# Editing a nanobody against ParA

The starting design is a nanobody that sits across helices, strands and loops of ParA, a chromosome partitioning protein from Pseudomonadota.

Target: MRTVAIAINKGGVGKTTLTKHLGTAATAAGLNVIILDMDSQQNATSWGKRRSQQRDEPLPVVRFVTENDLAEELERARAAGCDVALIDTPPGRSAEAPAAVEAADFVLIPFWLESDAFDGLGKTAGLARRLGTPAVGVLNFATPNSRSHEDAARSVLDALNVSMSPVVLHRYEAYRLANPKGLTVQEMEPDSRAAAEIAALWEWLSAEVQLCTDAQVQEGAA

Starting nanobody: QVQLVESGGGMVQPGGSLRLSCAASGFTFSKYAMSWVRRAPGKGPEWVSTINRNGDSTYYADSVKGRFTISRDNAKNTLYLQMNSLKPEDTALYYCARGFLYPDYIDESGYWGQGTQVTVSS

Predicted structure:
Amino acid sequence: MRTVAIAINKGGVGKTTLTKHLGTAATAAGLNVIILDMDSQQNATSWGKRRSQQRDEPLPVVRFVTENDLAEELERARAAGCDVALIDTPPGRSAEAPAAVEAADFVLIPFWLESDAFDGLGKTAGLARRLGTPAVGVLNFATPNSRSHEDAARSVLDALNVSMSPVVLHRYEAYRLANPKGLTVQEMEPDSRAAAEIAALWEWLSAEVQLCTDAQVQEGAA
Amino acid sequence: QVQLVESGGGMVQPGGSLRLSCAASGFTFSKYAMSWVRRAPGKGPEWVSTINRNGDSTYYADSVKGRFTISRDNAKNTLYLQMNSLKPEDTALYYCARGFLYPDYIDESGYWGQGTQVTVSS
């Protein structure tokens, strides 16, 4: 089992959106997936419930978990045959983000240039470095055709000595429209640029964490 | 339509054996992990066992380890649970489910079967 934390000490950077979309992509690749929602707002948990009850789709599994229960829940998931656990962390100064980074094999740090996310990015990357956990920044909410935003993001990550994801996520309305439906952009608009970006990010992440994906099995996946 | 039909339940004495079957249709069976879950009288659902999609990895709850064996036949779209050394506490309604599921994540959607009753009594 591989554990990936989606973490930053800042709100509004798309942590929950990224978690849901990567969890769905991993499930479509034929992996056993759990999403561990550590946010008291339970946005990922609410999405999972809409998905199960309104869409008749039980996968990926989404569970709310506290900091105190995280280690036990990860062990239960491993013992039950989970391949990948994705941890969605709350914003701000909470015990949940350090606990998630400590439990993780890999950290994704979503960020954008239109906020004070650079301080939260530095804190999260510093924590991962102190714990010896690999961490990679993911630029989110990029404006299409804005190379200056990508270059600025790369310069910030270089100054922090943090690697940047080769995939940049752009701003698309499809993300907002999919959420209340219990869907992802890959399910709602499978041929869209948003779906292609998520697919590329998943393929890169699966290689980074050494997940054995059944890419050849994808021909029979939903 | 996704359909899962459990069979092979019944009454058995303590120490006896049963083999449960789950016939799957309406989806590509070989693309999914499969699970067994049980509901004992007056208790919530309990995860029993999971098998990966190609059948080469199996997982069991501590309460059934060494007594139960999960298997699948992807050519027949069928999941199995071999239950040996049965105990009165194994008395439950047994369900098969598509995917990786915990007891706390069992929803009442159409992706699990109607169940088959197992009763272990003297």

All structures and outcomes here are predictions, not laboratory measurements. Numbering is sequential along each chain, without an antibody scheme.

The binder's CDR3 loop supplies much of the interface. Its Phe100, Tyr102 and Tyr105 cover target residues including Ile34, Val61 and Ala80, while its Arg98 and Asp104 form salt bridges. Each mutant is built from and compared with the parent, the best design so far.

## 1. What does Gly99→Pro do in CDR3?

Result: Computed binding goes down sharply. Gly99 only grazes target Leu59, yet with proline the nanobody has no reliable placement. The loop may need a backbone shape that proline forbids.

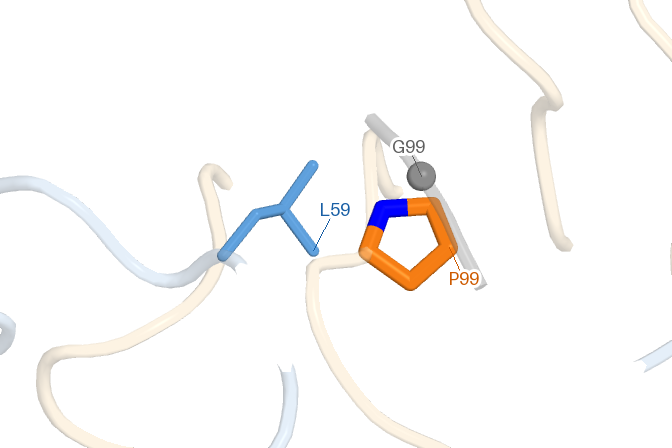
Gly99→Pro overlaid on the parent's pose near target Leu59, with the old residue gray, the new orange and the target blue. Each close-up shows one of several predicted models, with close polar atoms joined by dashes; only those that persist from model to model count as bonds in the text.

## 2. How do Phe100→Gln, Tyr102→Trp and Tyr111→Lys fare together?

Result: The trio is predicted to weaken binding greatly. In the parent, Phe100 lies against target Asn32, Ala77 and Ala80 through Cys82, Tyr102 meets target Ile34 and Arg76, and Tyr111 hydrogen-bonds to the target backbone at Asp56. The mutant finds no convincing pose, and no single edit can be blamed.

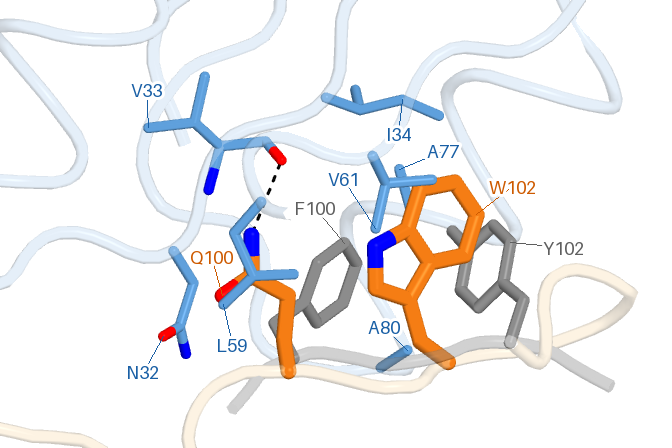
Phe100→Gln and Tyr102→Trp, with target Asn32, Ile34, Ala77 and Ala80.

## 3. What about Phe100→Asn alone?

Result: This mutant is far inferior by the score. A small polar amide replaces the ring, and the pose becomes uncertain. Asparagine probably cannot cover the largely nonpolar surface around target Ala77, Ala80 and Cys82.

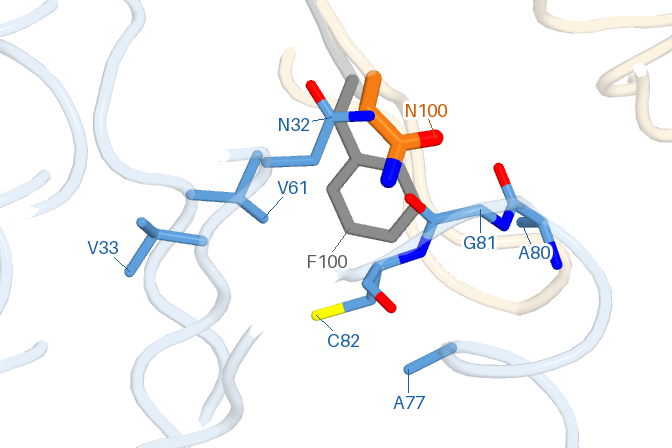
Phe100→Asn overlaid on the parent's pose, near target Asn32, Ala77, Ala80 and Cys82.

## 4. What follows from Leu101→Gly, Ile106→Val and Glu108→Gln?

Result: Computed binding goes up substantially, and this mutant becomes the parent. None of the three original CDR3 residues holds a steady contact with ParA. Now Gly101 brushes target Ala80 and Gln108 makes a backbone hydrogen bond with target Ser52, while Val106 stays unengaged.

Nearby, binder Phe100 trades target Gly81 for Val33 and Val61, and binder Tyr105 gains a hydrogen bond to target Glu73. The edits may let these rings settle better, though their separate contributions are unknown.

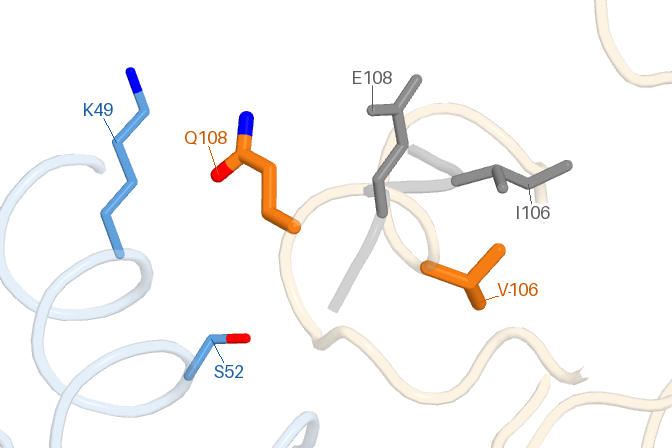
Glu108→Gln and Ile106→Val with target Lys49 and Ser52, the old binder overlaid on the new pose.

## 5. What does Tyr102→Pro change?

Result: The edit is expected to help and is carried forward. Tyr102 rests on target Arg76 and Ala80, whereas proline keeps only Arg76. Binder Phe100 also leaves target Ala80, and binder Ser109 leaves target Pro58. Lost contacts do not explain a gain; perhaps proline stiffens CDR3 in a useful shape.

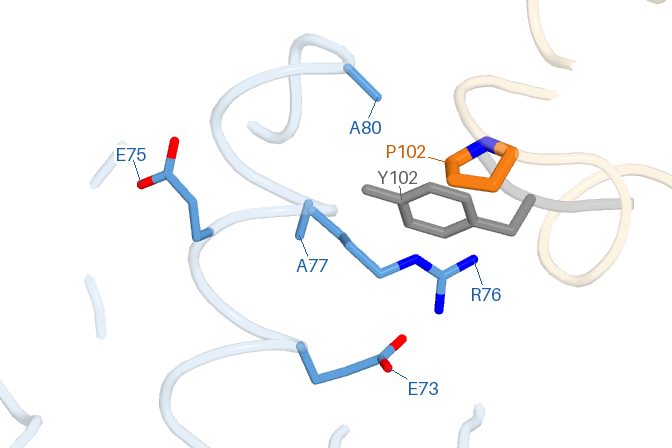
Tyr102→Pro beside target Glu73, Arg76, Ala77 and Ala80.

## 6. How does Phe100→Gly fare?

Result: It is predicted to weaken binding severely. The parent's ring nestles among target Asn32, Val33, Val61 and Cys82. Glycine presumably leaves that space empty, and no dependable pose emerges.

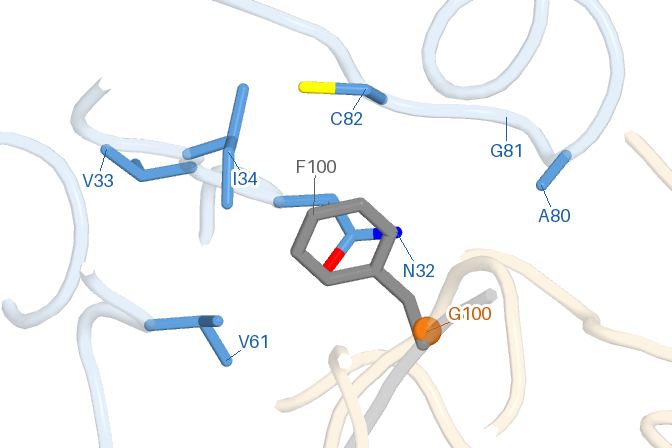
Phe100→Gly among target Asn32, Val33, Val61 and Cys82.

## 7. What happens with Gly101→Ile?

Result: Computed binding goes down a long way. Either residue only skims target Ala80, but the pose shifts. Binder Phe100 moves off target Val33 and Val61 onto Ala77 and Ala80, while target Glu57 loses its packing with binder Tyr32 and gains a salt bridge to binder Arg98. Bulk at 101 may keep Phe100 from the valines, which it also misses in the Leu101 starting design.

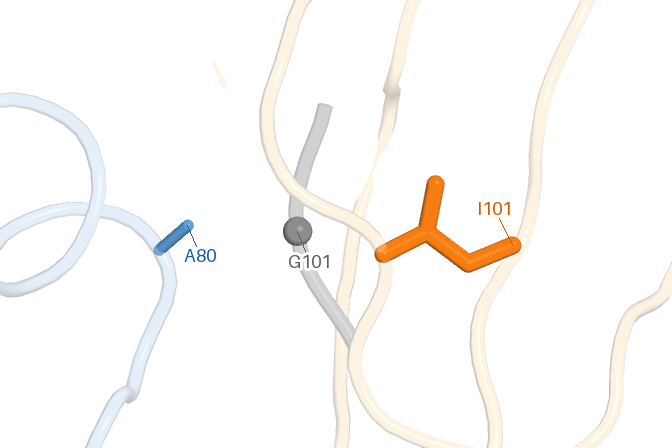
Gly101→Ile next to target Ala80.

## 8. What is the effect of Phe100→Ile?

Result: This edit is expected to hurt considerably. Isoleucine keeps target Asn32 and Cys82 but touches Ala80 and Gly81 in place of the valines; binder Pro102 also picks up target Ala80. Being hydrophobic seems insufficient here without the reach of a flat ring.

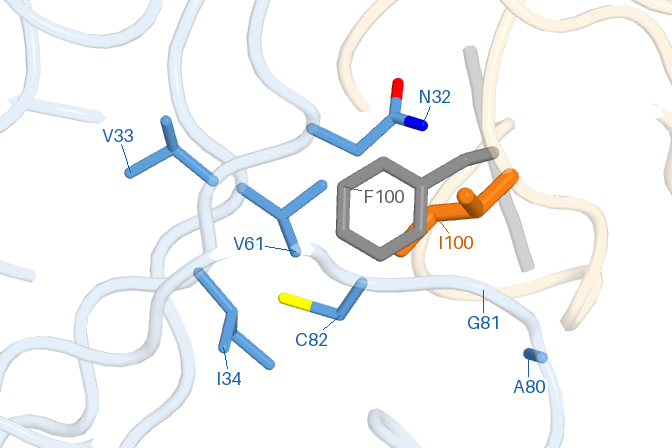
Phe100→Ile with target Asn32, Val33, Val61, Ala80, Gly81 and Cys82.

## 9. What does Arg53→Tyr do in CDR2?

Result: Computed binding is about unchanged, and the parent keeps arginine. Both side chains lean on target Gly30, but tyrosine gives up the salt bridge to target Asp214. That bridge may be worth little, or the ring's packing may compensate.

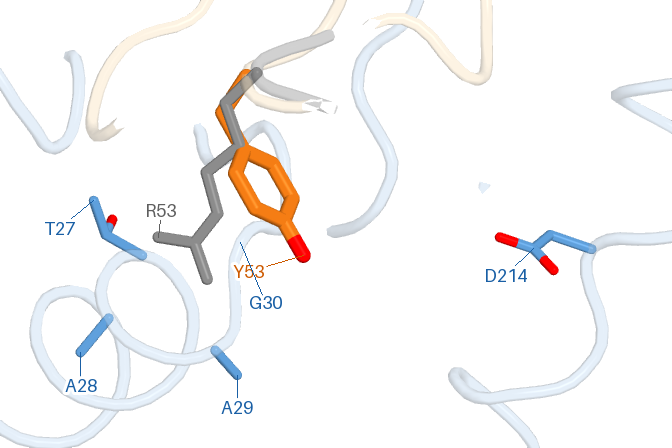
Arg53→Tyr near target Gly30 and Asp214.

## 10. How does Tyr105→Phe compare?

Result: The mutant is inferior by the score. This CDR3 ring still lies against target Ile34, Val61, Arg63 and Ala77, and now meets Arg76. Without the hydroxyl, however, it loses its hydrogen bond and packing with target Glu73, the likely cost. An unfavorable approach between binder Asp104 and that glutamate also disappears, apparently without making up the difference.

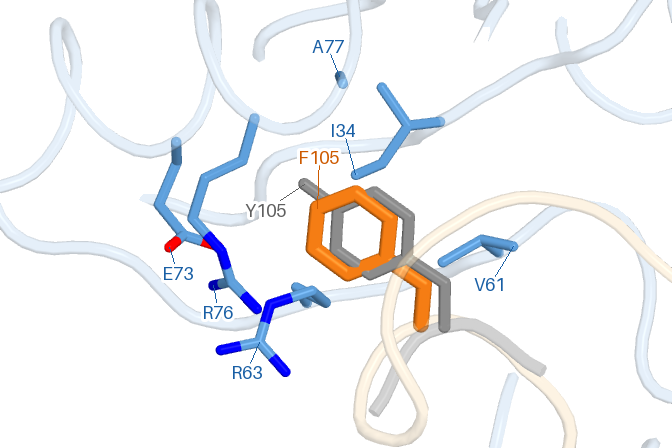
Tyr105→Phe among target Ile34, Val61, Arg63 and Glu73.

## 11. What comes of Ala33→Tyr in CDR1?

Result: The edit is predicted to weaken binding markedly. Alanine scarcely reaches target Asn32, while tyrosine presses against it. The contacts leave the drop unexplained, though the larger ring may crowd the interface.

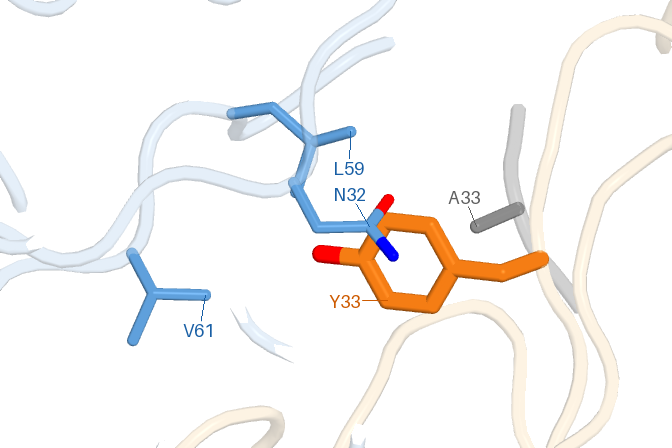
Ala33→Tyr with target Asn32, Leu59 and Val61.

## 12. What about Tyr32→Lys, Asp56→Phe and Tyr105→Lys?

Result: Together they are expected to hurt badly. In the parent's CDR1, Tyr32 hydrogen-bonds to target Glu57 and lies along Pro58 and Leu59, while binder Asp56 in CDR2 has no lasting contact. The mutant cannot be placed with confidence. Flexible, charged lysines are plausibly poor substitutes for the packed rings at 32 and 105, but the effects cannot be separated.

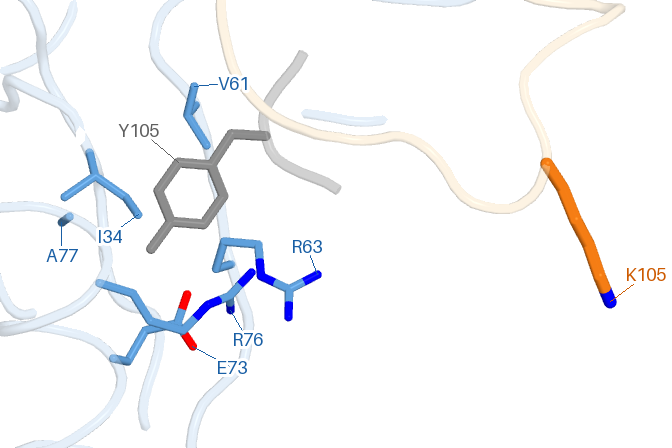
Tyr105→Lys overlaid on the parent's pose, near target Ile34, Val61, Arg63 and Glu73.

## 13. What do Tyr32→Arg, Phe100→Pro and Asp107→Gly do?

Result: Computed binding goes down steeply. Binder Asp107 has no stable partner on ParA, but the other edits remove the rings lying on the target's Glu57 loop and valine patch. No trustworthy pose remains. This fits the earlier Phe100 mutants without isolating a cause.

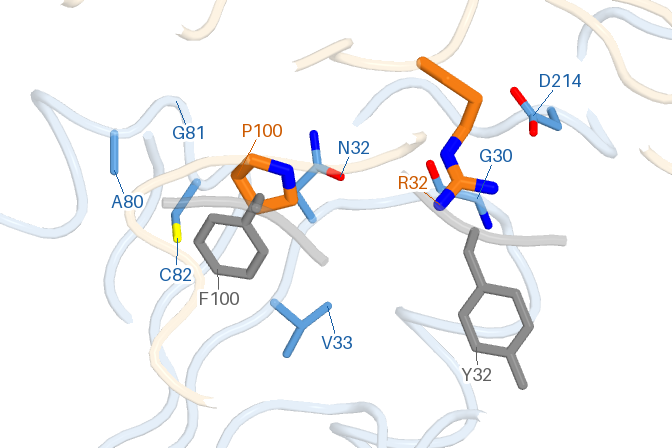
Phe100→Pro and Tyr32→Arg, with target Gly30, Asn32, Val33 and Cys82.

## 14. How do Asp104→Tyr, Tyr105→Leu and Ser109→Leu fare?

Result: By the score, this CDR3 combination is far inferior. Asp104 forms salt bridges with target Arg63 and Arg76; tyrosine touches both and hydrogen-bonds to target Glu73, but cannot pair charges. Leu105 keeps only target Val61 and Arg63, and position 109 makes no steady contact either way. Lost bridges and reduced packing may both contribute.

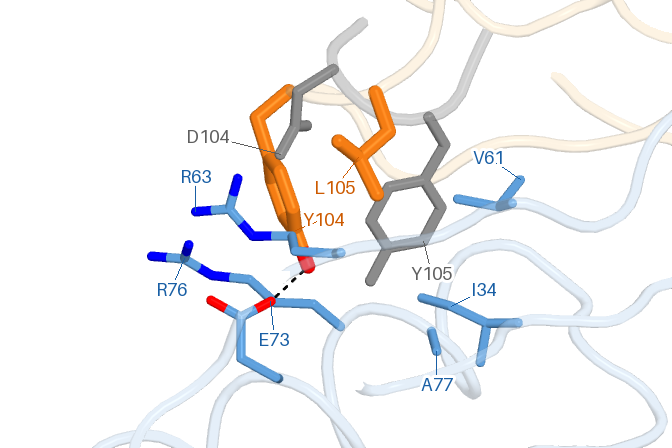
Asp104→Tyr and Tyr105→Leu with target Val61, Arg63, Glu73 and Arg76.

## What ParA wants from a binder

The best design is mutant 5, carrying Leu101→Gly, Tyr102→Pro, Ile106→Val and Glu108→Gln. It is far superior to the start by the score, with a confidently predicted interface.

Final nanobody: QVQLVESGGGMVQPGGSLRLSCAASGFTFSKYAMSWVRRAPGKGPEWVSTINRNGDSTYYADSVKGRFTISRDNAKNTLYLQMNSLKPEDTALYYCARGFGPPDYVDQSGYWGQGTQVTVSS

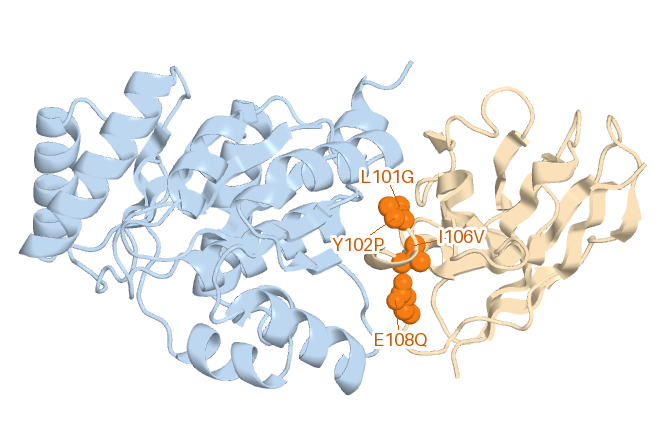
The final complex, with ParA pale blue, the nanobody pale orange and the changed side chains as orange spheres.

The predictions favor two aromatic anchors on the binder: Phe100 reaching target Val33 and Val61, and Tyr105 covering target Ile34 and Val61 while offering its hydroxyl to Glu73. Between them they favor glycine at 101 and proline at 102, probably for loop shape. Binder Tyr32 on the target's Glu57 loop and binder Asp104 facing target Arg63 and Arg76 also look worth keeping, although neither is edited alone. Binder position 53 accepts arginine or tyrosine.

The predictions argue against smaller or nonaromatic residues at binder position 100, losing the hydroxyl at 105, proline at 99, and bulky side chains at 33 or 101.